# Shaping a nanobody against an eL8-family protein

The starting design is a 120-residue nanobody whose three binding loops (CDR1, CDR2 and CDR3) and nearby framework lie across a helix, a strand and the C-terminal tail of its target. That target is a ribosomal protein eL8/eL30/eS12/Gadd45 domain-containing protein from Bacillota. Every structure and binding outcome here is computed rather than measured.

Target sequence: MSKRDKVLSLIGLAMKAGKCVSGETMTESETKSGKAKFVIVAGDASENTKKKFGDMCKFYKVPFCFYGDKDTLGHAMGKEFRASLAILDEGFADGIQRELKNREDIA

Starting nanobody: EVQVVESGGGLVQPGGSLRLSCAASGFSFDSDFVIIGWYRQAPGNQHERVAIILANGNTKYPDSVKGRFTISRDNAKNTGYLQMNSLKSEDTAVYYCAALDMIGQPKPYWGQGTQVTVSS

Computed backbone of the complex, before any changes:
């Protein structure tokens, strides 16, 4: 790996630690239950999916972002395509948000 | 629609100054996840990043402009700035603003560019 995406790396570590769920049903469930600390939705998710999770995260006051694509998110977690995921641990959630704020590769 | 529009370019003599502006619409700079960068391209050259302000507020510059260029932003006005001092003929280029808000947009938005010409 010549260049690491630290956000994707942290997602993978959270999955290995049992602190990440993925897929629409699980992500929705953990967002509504208050266990989700940060939600990530793939940038190439359908408009319906983006609206659903955006509205849901705003209502339940869960921070969220659009990041990557379904292929790269799935691969980071050892899965196939994944449109959404929830980070269940504040430490991982905080670390991911810090890496997002440190990103300098616009173009 | 999300738009980013540059302004403030023009013709200036060597040693002069210009202030470029980057006005955004369709998303807010008040997000904790907004990154703004300034890039330039002269004919026959590749894009060069000349300034970036990260979401955490840190700024970075290449050696070619360090000490002469300053990036800043005014979140209340939804506007980024590039102050360019001690301009040289080598700074002649089209300057582009790029902005990214990780909340709600998966990739950066680019302006159409503003020409800066440094000539006697």
């Amino acid at each position: 790996m010549s260049k690491r995406d630290k956000v994707l790396s942290l997602i993978g570590l959270a999955m290995k630690a049992g602190k990440c769920v993925s897929g629409e049903t699980m992500t929705e469930s953990e967002t509504k239950s208050g266990k989700a600390k940060f939600v990530i939705v793939a940038g190439d998710a359908s408009e319906n999916t983006k609206k659903k999770f955006g509205d849901m995260c705003k209502f339940y006051k869960v921070p969220f972002c659009f990041y990557g694509d379904k292929d790269t998110l799935g691969h980071a977690m050892g899965k196939e395509f994944r449109a959404s995921l929830a980070i269940l641990d504040e430490g991982f959630a905080d670390g991911i948000q810090r890496e997002l704020k440190n990103r300098e590769d616009i173009a | 629609e999300v738009q980013v529009v540059e302004s403030g370019g023009g013709l200036v003599q060597p040693g002069g100054s210009l202030r470029l502006s980057c006005a955004a619409s369709g998303f807010s700079f008040d997000s904790d996840f907004v990154i703004i960068g300034w890039y330039r391209q002269a004919p026959g050259n590749q894009h060069e990043r000349v300034a970036i302000i990260l979401a955490n507020g840190n700024t970075k510059y290449p050696d070619s402009v360090k000490g002469r260029f300053t990036i800043s932003r005014d979140n209340a006005k939804n506007t980024g700035y590039l102050q360019m001092n001690s301009l040289k003929s080598e700074d002649t280029a089209v300057y582009y603003c790029a902005a990214l808000d990780m909340i709600g947009q998966p990739k950066p938005y680019w302006g159409q560019g503003t020409q800066v010409t440094v000539s006697s």

Numbering is sequential along each chain, not by an antibody scheme. Binder Phe33 rests on the target helix at Gln97, Leu100 and Lys101, while binder Met102 pairs its backbone with strand residue Phe66. In the target's tail, Ile106 meets hydrophobic side chains and Glu104 forms salt bridges with binder Arg49 and Lys60. Each variant is compared with its parent sequence, the best design so far.

## The target's tail

Binder Leu54 touches target Asn102 and Glu104, and binder Pro108 touches Ile106. Should p.Leu54Phe with p.Pro108Arg be avoided? Yes, predicted binding drops, and the parent sequence stays. No reliable pose emerges. A charge beside hydrophobic Ile106 may be unwelcome, but either change could be responsible.

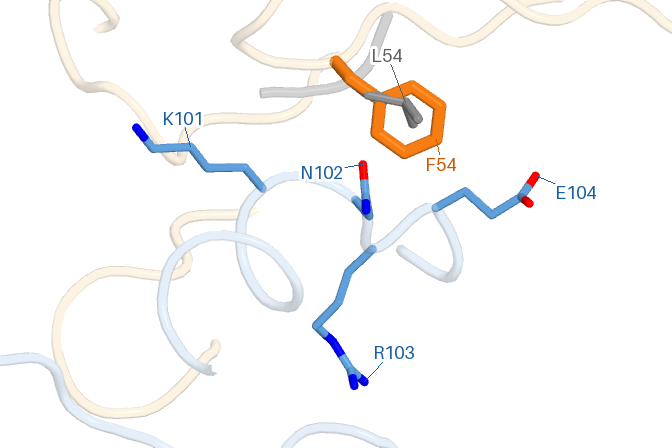
The p.Leu54Phe variant laid onto the earlier pose, with the old side chain gray, the new one orange and target Lys101 through Glu104 blue. Dashes in these pictures mark polar contacts in a single prediction; only those that persist from model to model count as bonds in the text.

## CDR3 between strand and helix

Besides bonding to target Phe66, binder Met102 lies against Tyr67, Leu100 and Arg103. Would p.Met102Leu make the binder better? Probably, yes, and this becomes the parent sequence. Leu102 keeps only target Leu100, but binder Ile103 gains Phe38 and binder Gly104 pairs backbones with Phe64. Although some helix contacts go, the branched side chain may let CDR3 settle more favorably.

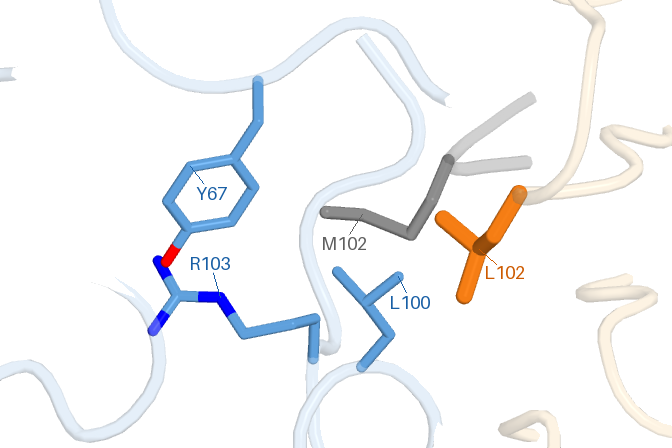
The p.Met102Leu change beside target Tyr67, Leu100 and Arg103.

Binder Leu102 now leans on target Leu100. Does p.Leu102Glu help, hurt or do neither? It hurts badly in the prediction and is dropped. The variant cannot be placed with confidence, plausibly because a carboxylate is costly to bury against leucine.

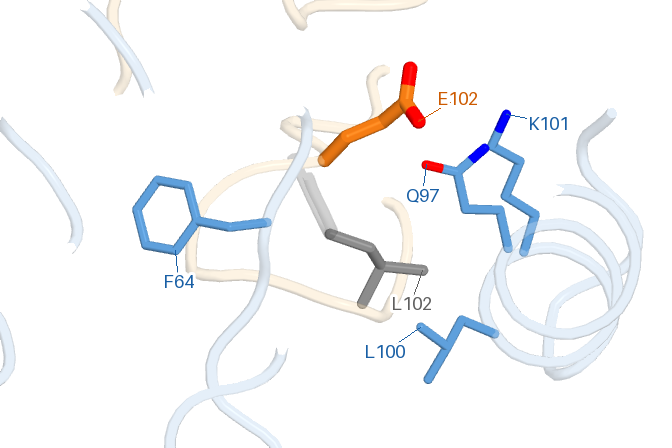
The p.Leu102Glu change with target Phe64, Gln97, Leu100 and Lys101.

Should we worry about p.Leu102Tyr with p.Gly104Lys, which replace the binder's partners for target Leu100 and Phe64? Yes, binding is predicted to worsen greatly, so neither is kept. With no dependable pose, crowding of this loop by larger side chains is only a guess.

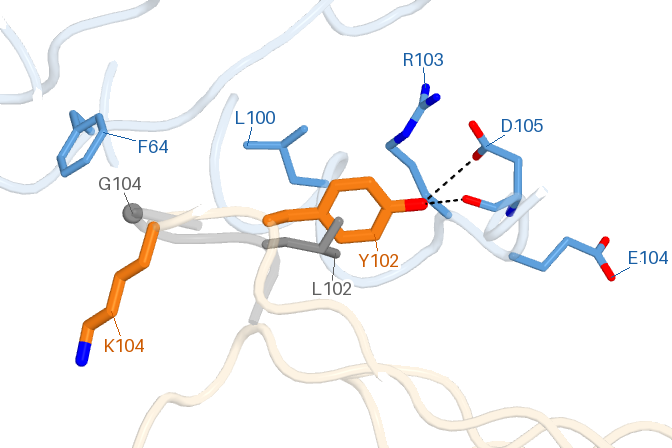
The p.Leu102Tyr and p.Gly104Lys changes with target Phe64, Leu100 and Arg103.

Binder Ile103 touches target Phe38 and Pro63, while binder Lys107 has no lasting partner. Is binding impaired by p.Ile103Leu with p.Lys107Asp? No, it is predicted to improve, and both carry forward. Leu103 keeps Phe38, and Asp107 also lacks a steady contact, so the contacts do not explain the gain.

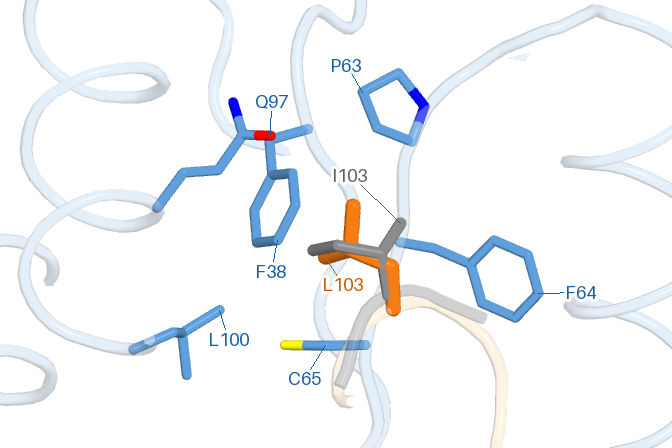
The p.Ile103Leu change near target Phe38, Pro63, Phe64 and Cys65.

In this parent sequence, Leu102 touches target Leu100 and Arg103. Does p.Leu102Tyr alone reduce the binder's hold? Yes, the modelled hold is much weaker, and leucine stays. Tyrosine keeps Arg103 but loses Leu100, and binder Asn56 loses a hydrogen bond to the target's Lys101 backbone. Despite contacts gained by binder Phe33 and Arg49, the ring seems to fit poorly with these loop neighbors.

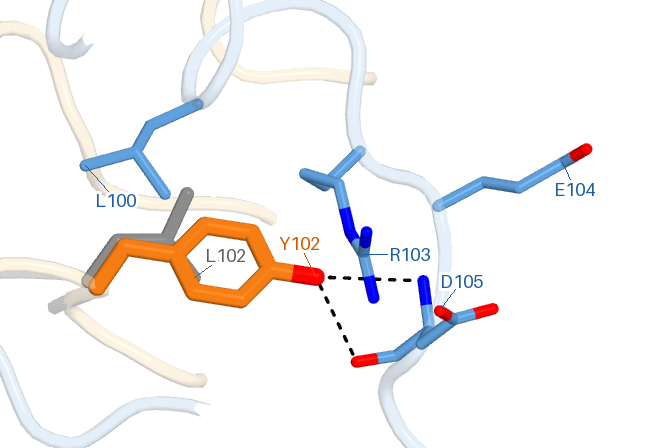
The p.Leu102Tyr change with target Leu100, Arg103, Glu104 and Asp105.

Binder Leu102 still touches target Leu100 and Arg103, with its neighbors Leu103 on Phe38 and Gly104 bonded to Phe64. Should the combination of p.Leu102Tyr, p.Leu103Met and p.Gly104Lys be avoided? No, it boosts predicted binding and becomes the parent sequence.

Tyr102 pairs backbones with target Phe66, nestles against Tyr67, Leu100 and Arg103, and hydrogen-bonds to Arg103. Met103 meets target Phe64, while Lys104 only grazes Phe66. Binder Phe33 also gains target Phe38 and Leu100. Flexible methionine may allow the ring to seat, though no variant isolates that effect. The lesson is that a change which fails alone can belong to a favorable combination.

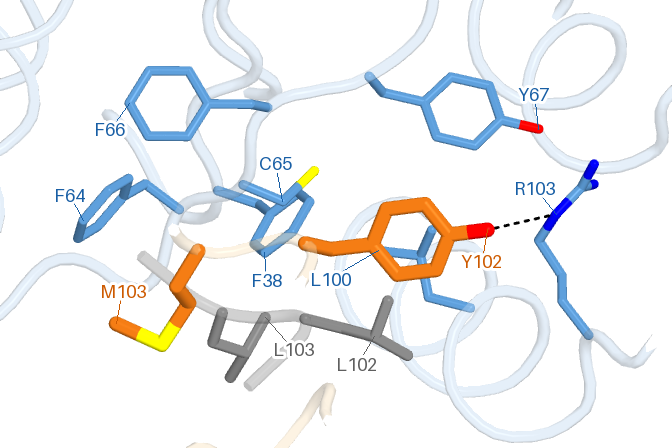
The p.Leu102Tyr and p.Leu103Met changes with target Phe64, Phe66, Tyr67 and Arg103.

## Around target Lys101 and Ile106

Binder Asp32 just brushes target Lys101, and binder Asp107 has no steady partner. Would p.Asp32Gln with p.Asp107Lys make the binder better? Probably not; it looks far worse and is set aside. Gln32 lies against Lys101 and hydrogen-bonds to it, but binder Asn56, Leu100 and Tyr102 lose contacts with target Lys101, Ile106 and Leu100, respectively. Both changes make the binder more positive, which may be unfavorable near target Lys101 and Arg103.

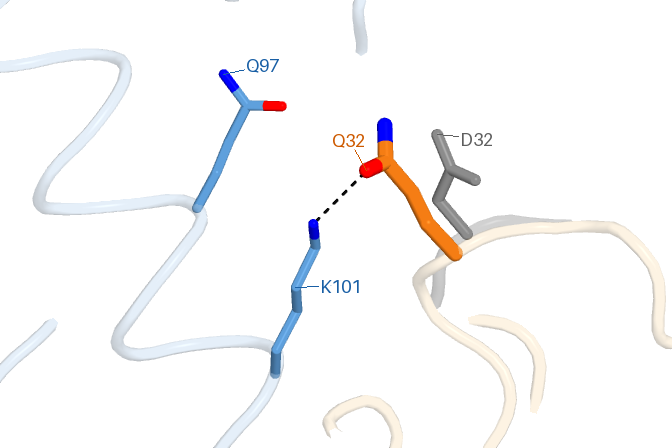
The p.Asp32Gln change beside target Gln97 and Lys101.

Binder Ala98 skims target Ile106, and binder Leu100 rests against it. How does p.Ala98Trp with p.Leu100Val rate: helpful, harmful or neutral? Very harmful, by prediction, so the parent sequence stands. Trp98 presses on Ile106, but Val100 hardly reaches it and binder Ile52 loses it. The bulky ring may disturb the hydrophobic cradle around that residue.

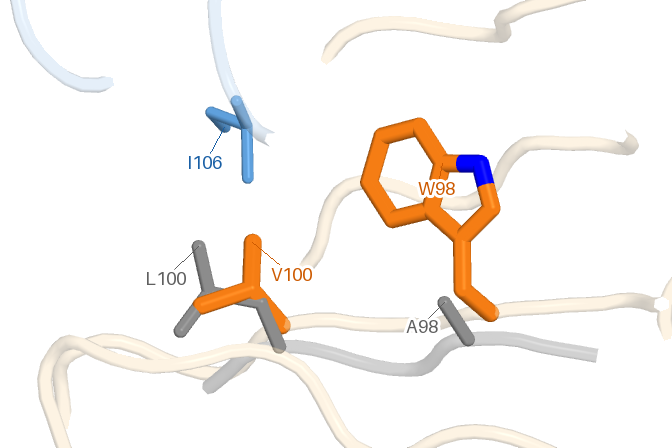
The p.Ala98Trp and p.Leu100Val changes around target Ile106.

## The strand edge and the helix

Binder Tyr102 links target Phe66 and Tyr67 with Leu100 and Arg103, while binder Pro106 covers Gly43, Phe66 and Tyr67. Is p.Tyr102Trp with p.Pro106Tyr cause for worry? Yes, computed binding falls sharply, and both are discarded. No trustworthy pose is found. Tryptophan may be too large, or the loop may need proline's rigidity.

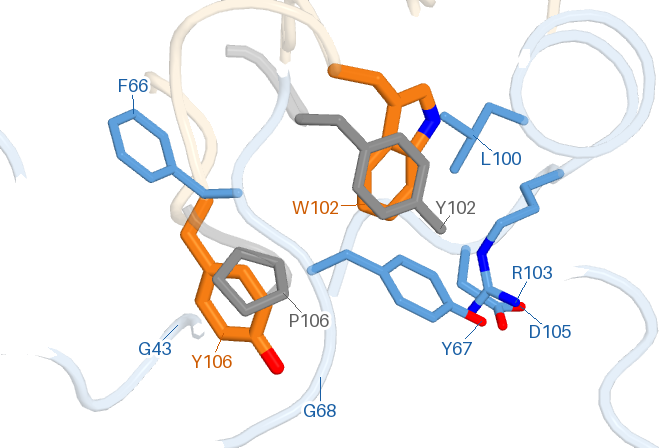
The p.Tyr102Trp and p.Pro106Tyr changes with target Gly43, Phe66, Tyr67 and Arg103.

Binder Asn56 hydrogen-bonds to target Lys101 and Asn102, and binder Met103 touches Phe64. Is binding impaired by p.Asn56Gln with p.Met103Ile? Yes, severely in the prediction, and neither is retained. The pose is uncertain. The earlier variant combining Tyr102 with Ile103 also fares badly, hinting that these neighbors are mismatched, though the longer amide at 56 could matter too.

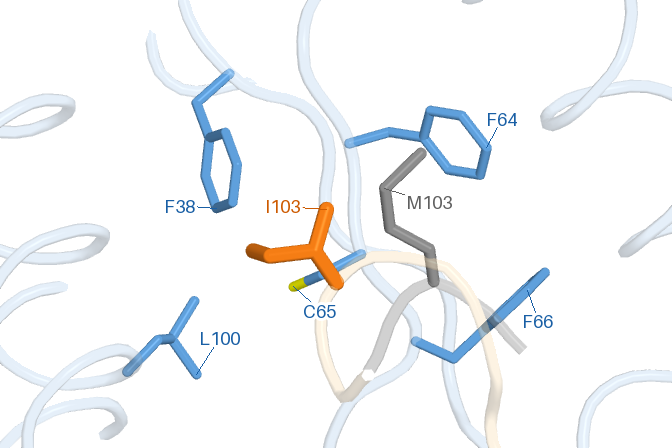
The p.Met103Ile change near target Phe38, Phe64, Cys65 and Phe66.

Binder Asp32 grazes target Lys101, binder Asp107 has no stable contact, and binder Pro108 touches Ile106. Do p.Asp32Gln, p.Asp107Lys and p.Pro108Ala together loosen the hold? Yes, the expected hold is greatly reduced, and the parent sequence remains. Ala108 still touches Ile106, and Gln32 again bonds to Lys101 while binder Asn56 loses a bond to that residue's backbone. Alanine evidently does not rescue the other two changes.

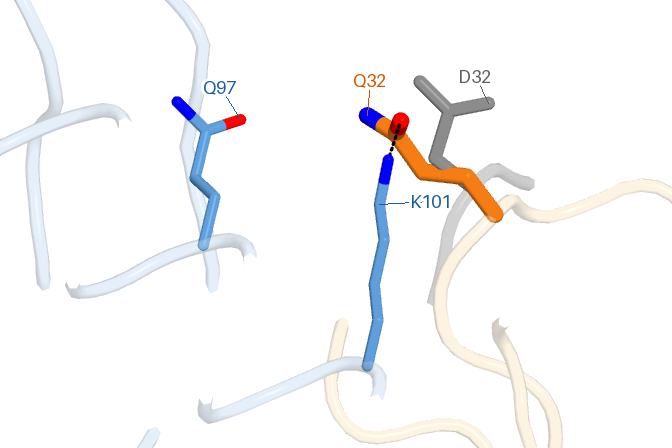
The p.Asp32Gln change in this variant, with target Gln97 and Lys101.

Binder Phe33 sits among target Phe38, Gln97, Leu100 and Lys101, and binder Leu54 touches Asn102 and Glu104. Should p.Phe33Trp with p.Leu54Ile be avoided? No, predicted binding rises, and both join the parent sequence.

Trp33 keeps the old ring's partners and adds target Cys65, while Ile54 keeps only Asn102. Binder Tyr39 gains hydrogen bonds to target Asp105 and the Ile106 backbone, although binder Arg49 loses its salt bridge to Glu104. The broader ring may better fill the space between helix and strand, but the two changes share the credit.

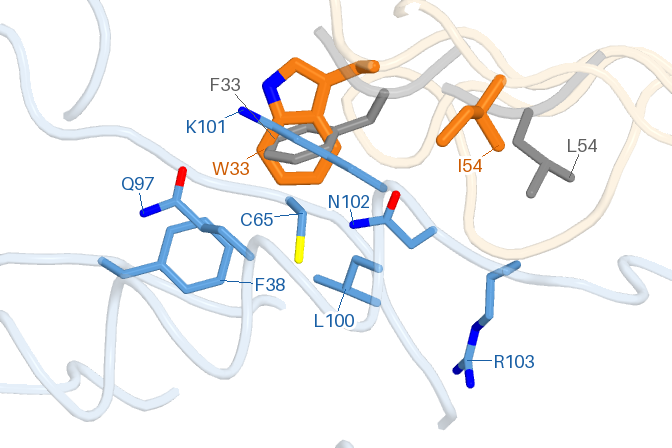
The p.Phe33Trp and p.Leu54Ile changes with target Phe38, Cys65, Leu100 and Asn102.

## The cradle around the tail

Binder Leu100 and Pro108 both flank target Ile106. Would p.Leu100Trp with p.Pro108Phe improve the binder? Probably not; it looks much worse and is left behind. No convincing pose forms, perhaps because two aromatic rings overfill the space Ile106 needs.

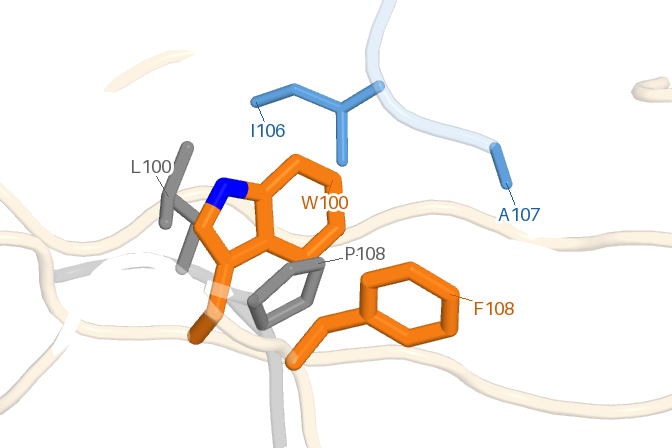
The p.Leu100Trp and p.Pro108Phe changes with target Ile106 and Ala107.

Binder Ile35 touches target Lys101, Arg103 and Ile106, and binder Tyr102 engages Phe66, Tyr67, Leu100 and Arg103. Does p.Ile35Val with p.Tyr102Pro help, hurt or do neither? It is predicted to hurt greatly and is not adopted. Val35 loses Lys101, Pro102 keeps only the backbone bond to Phe66, and binder Met103 leaves Phe64. Backbone pairing seems insufficient without side-chain packing around it.

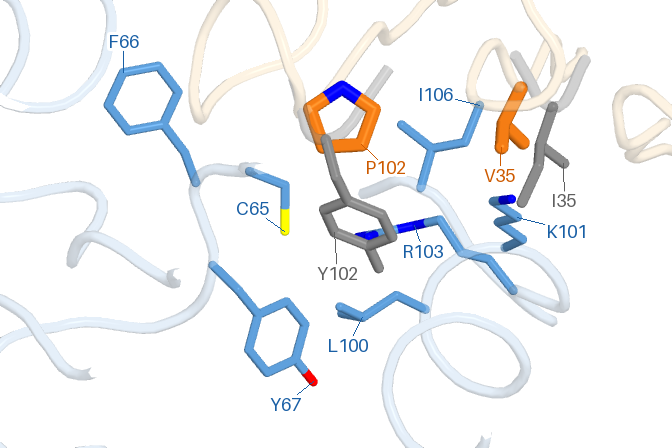
The p.Ile35Val and p.Tyr102Pro changes with target Phe66, Lys101, Arg103 and Ile106.

Binder Asp32 now forms a salt bridge with target Lys101, which binder Ile35 touches along with Arg103 and Ile106. Should p.Asp32Tyr with p.Ile35Glu worry us? Yes, binding is predicted to be far weaker, and both are rejected. There is no reliable pose to inspect, but tyrosine cannot keep the salt bridge, and glutamate probably puts a charge against Ile106.

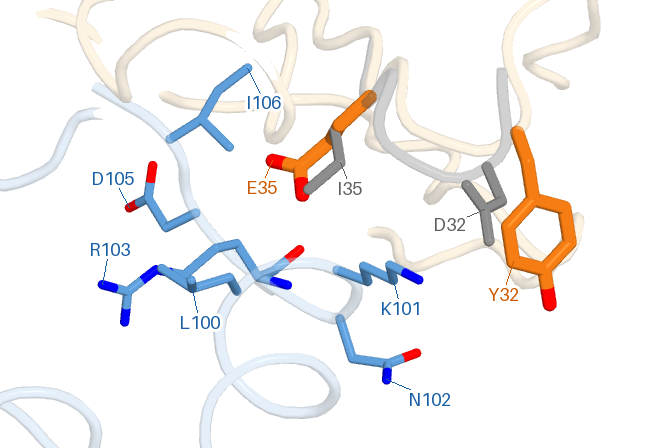
The p.Asp32Tyr and p.Ile35Glu variant laid onto the earlier pose, with target Lys101, Arg103 and Ile106.

## The whole interface

The best design carries p.Phe33Trp, p.Leu54Ile, p.Met102Tyr, p.Ile103Met, p.Gly104Lys and p.Lys107Asp. It is predicted to bind far better than the starting design, with a confidently modelled interface.

Final nanobody: EVQVVESGGGLVQPGGSLRLSCAASGFSFDSDWVIIGWYRQAPGNQHERVAIIIANGNTKYPDSVKGRFTISRDNAKNTGYLQMNSLKSEDTAVYYCAALDYMKQPDPYWGQGTQVTVSS

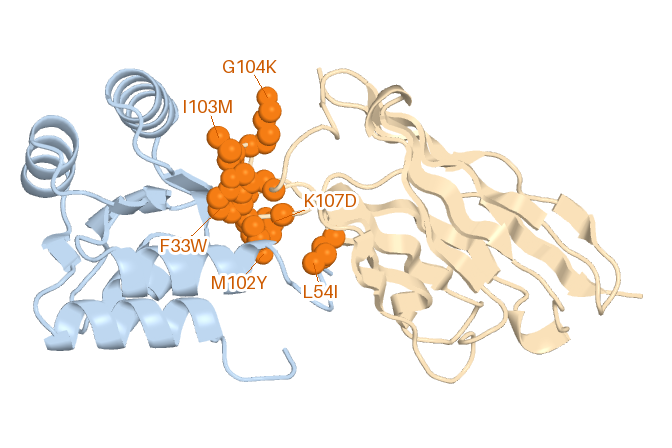
The final complex, with the target pale blue, the binder pale orange and side chains that differ from the start as orange spheres.

At the target's helix and strands, the predictions favor a broad aromatic ring at binder position 33, introduced alongside Ile54, and an acidic residue at 32 facing target Lys101. In CDR3 they favor Tyr102, but only in the company of Met103, Lys104 and Asp107, with Pro106 lying over the strand. In the earlier loop settings, leucine is preferred at 102.

At the tail, they favor cradling target Ile106 with modest hydrophobic side chains: binder Ile35, Ile52, Ala98, Leu100 and Pro108. Around that cradle, binder Tyr39 supplies hydrogen bonds and Lys60 pairs with target Glu104.

The predictions disfavor glutamate at binder position 102. Judging only from combined changes, they also argue against putting charges or large rings in the cradle, and against giving up both Asp32 and Asp107.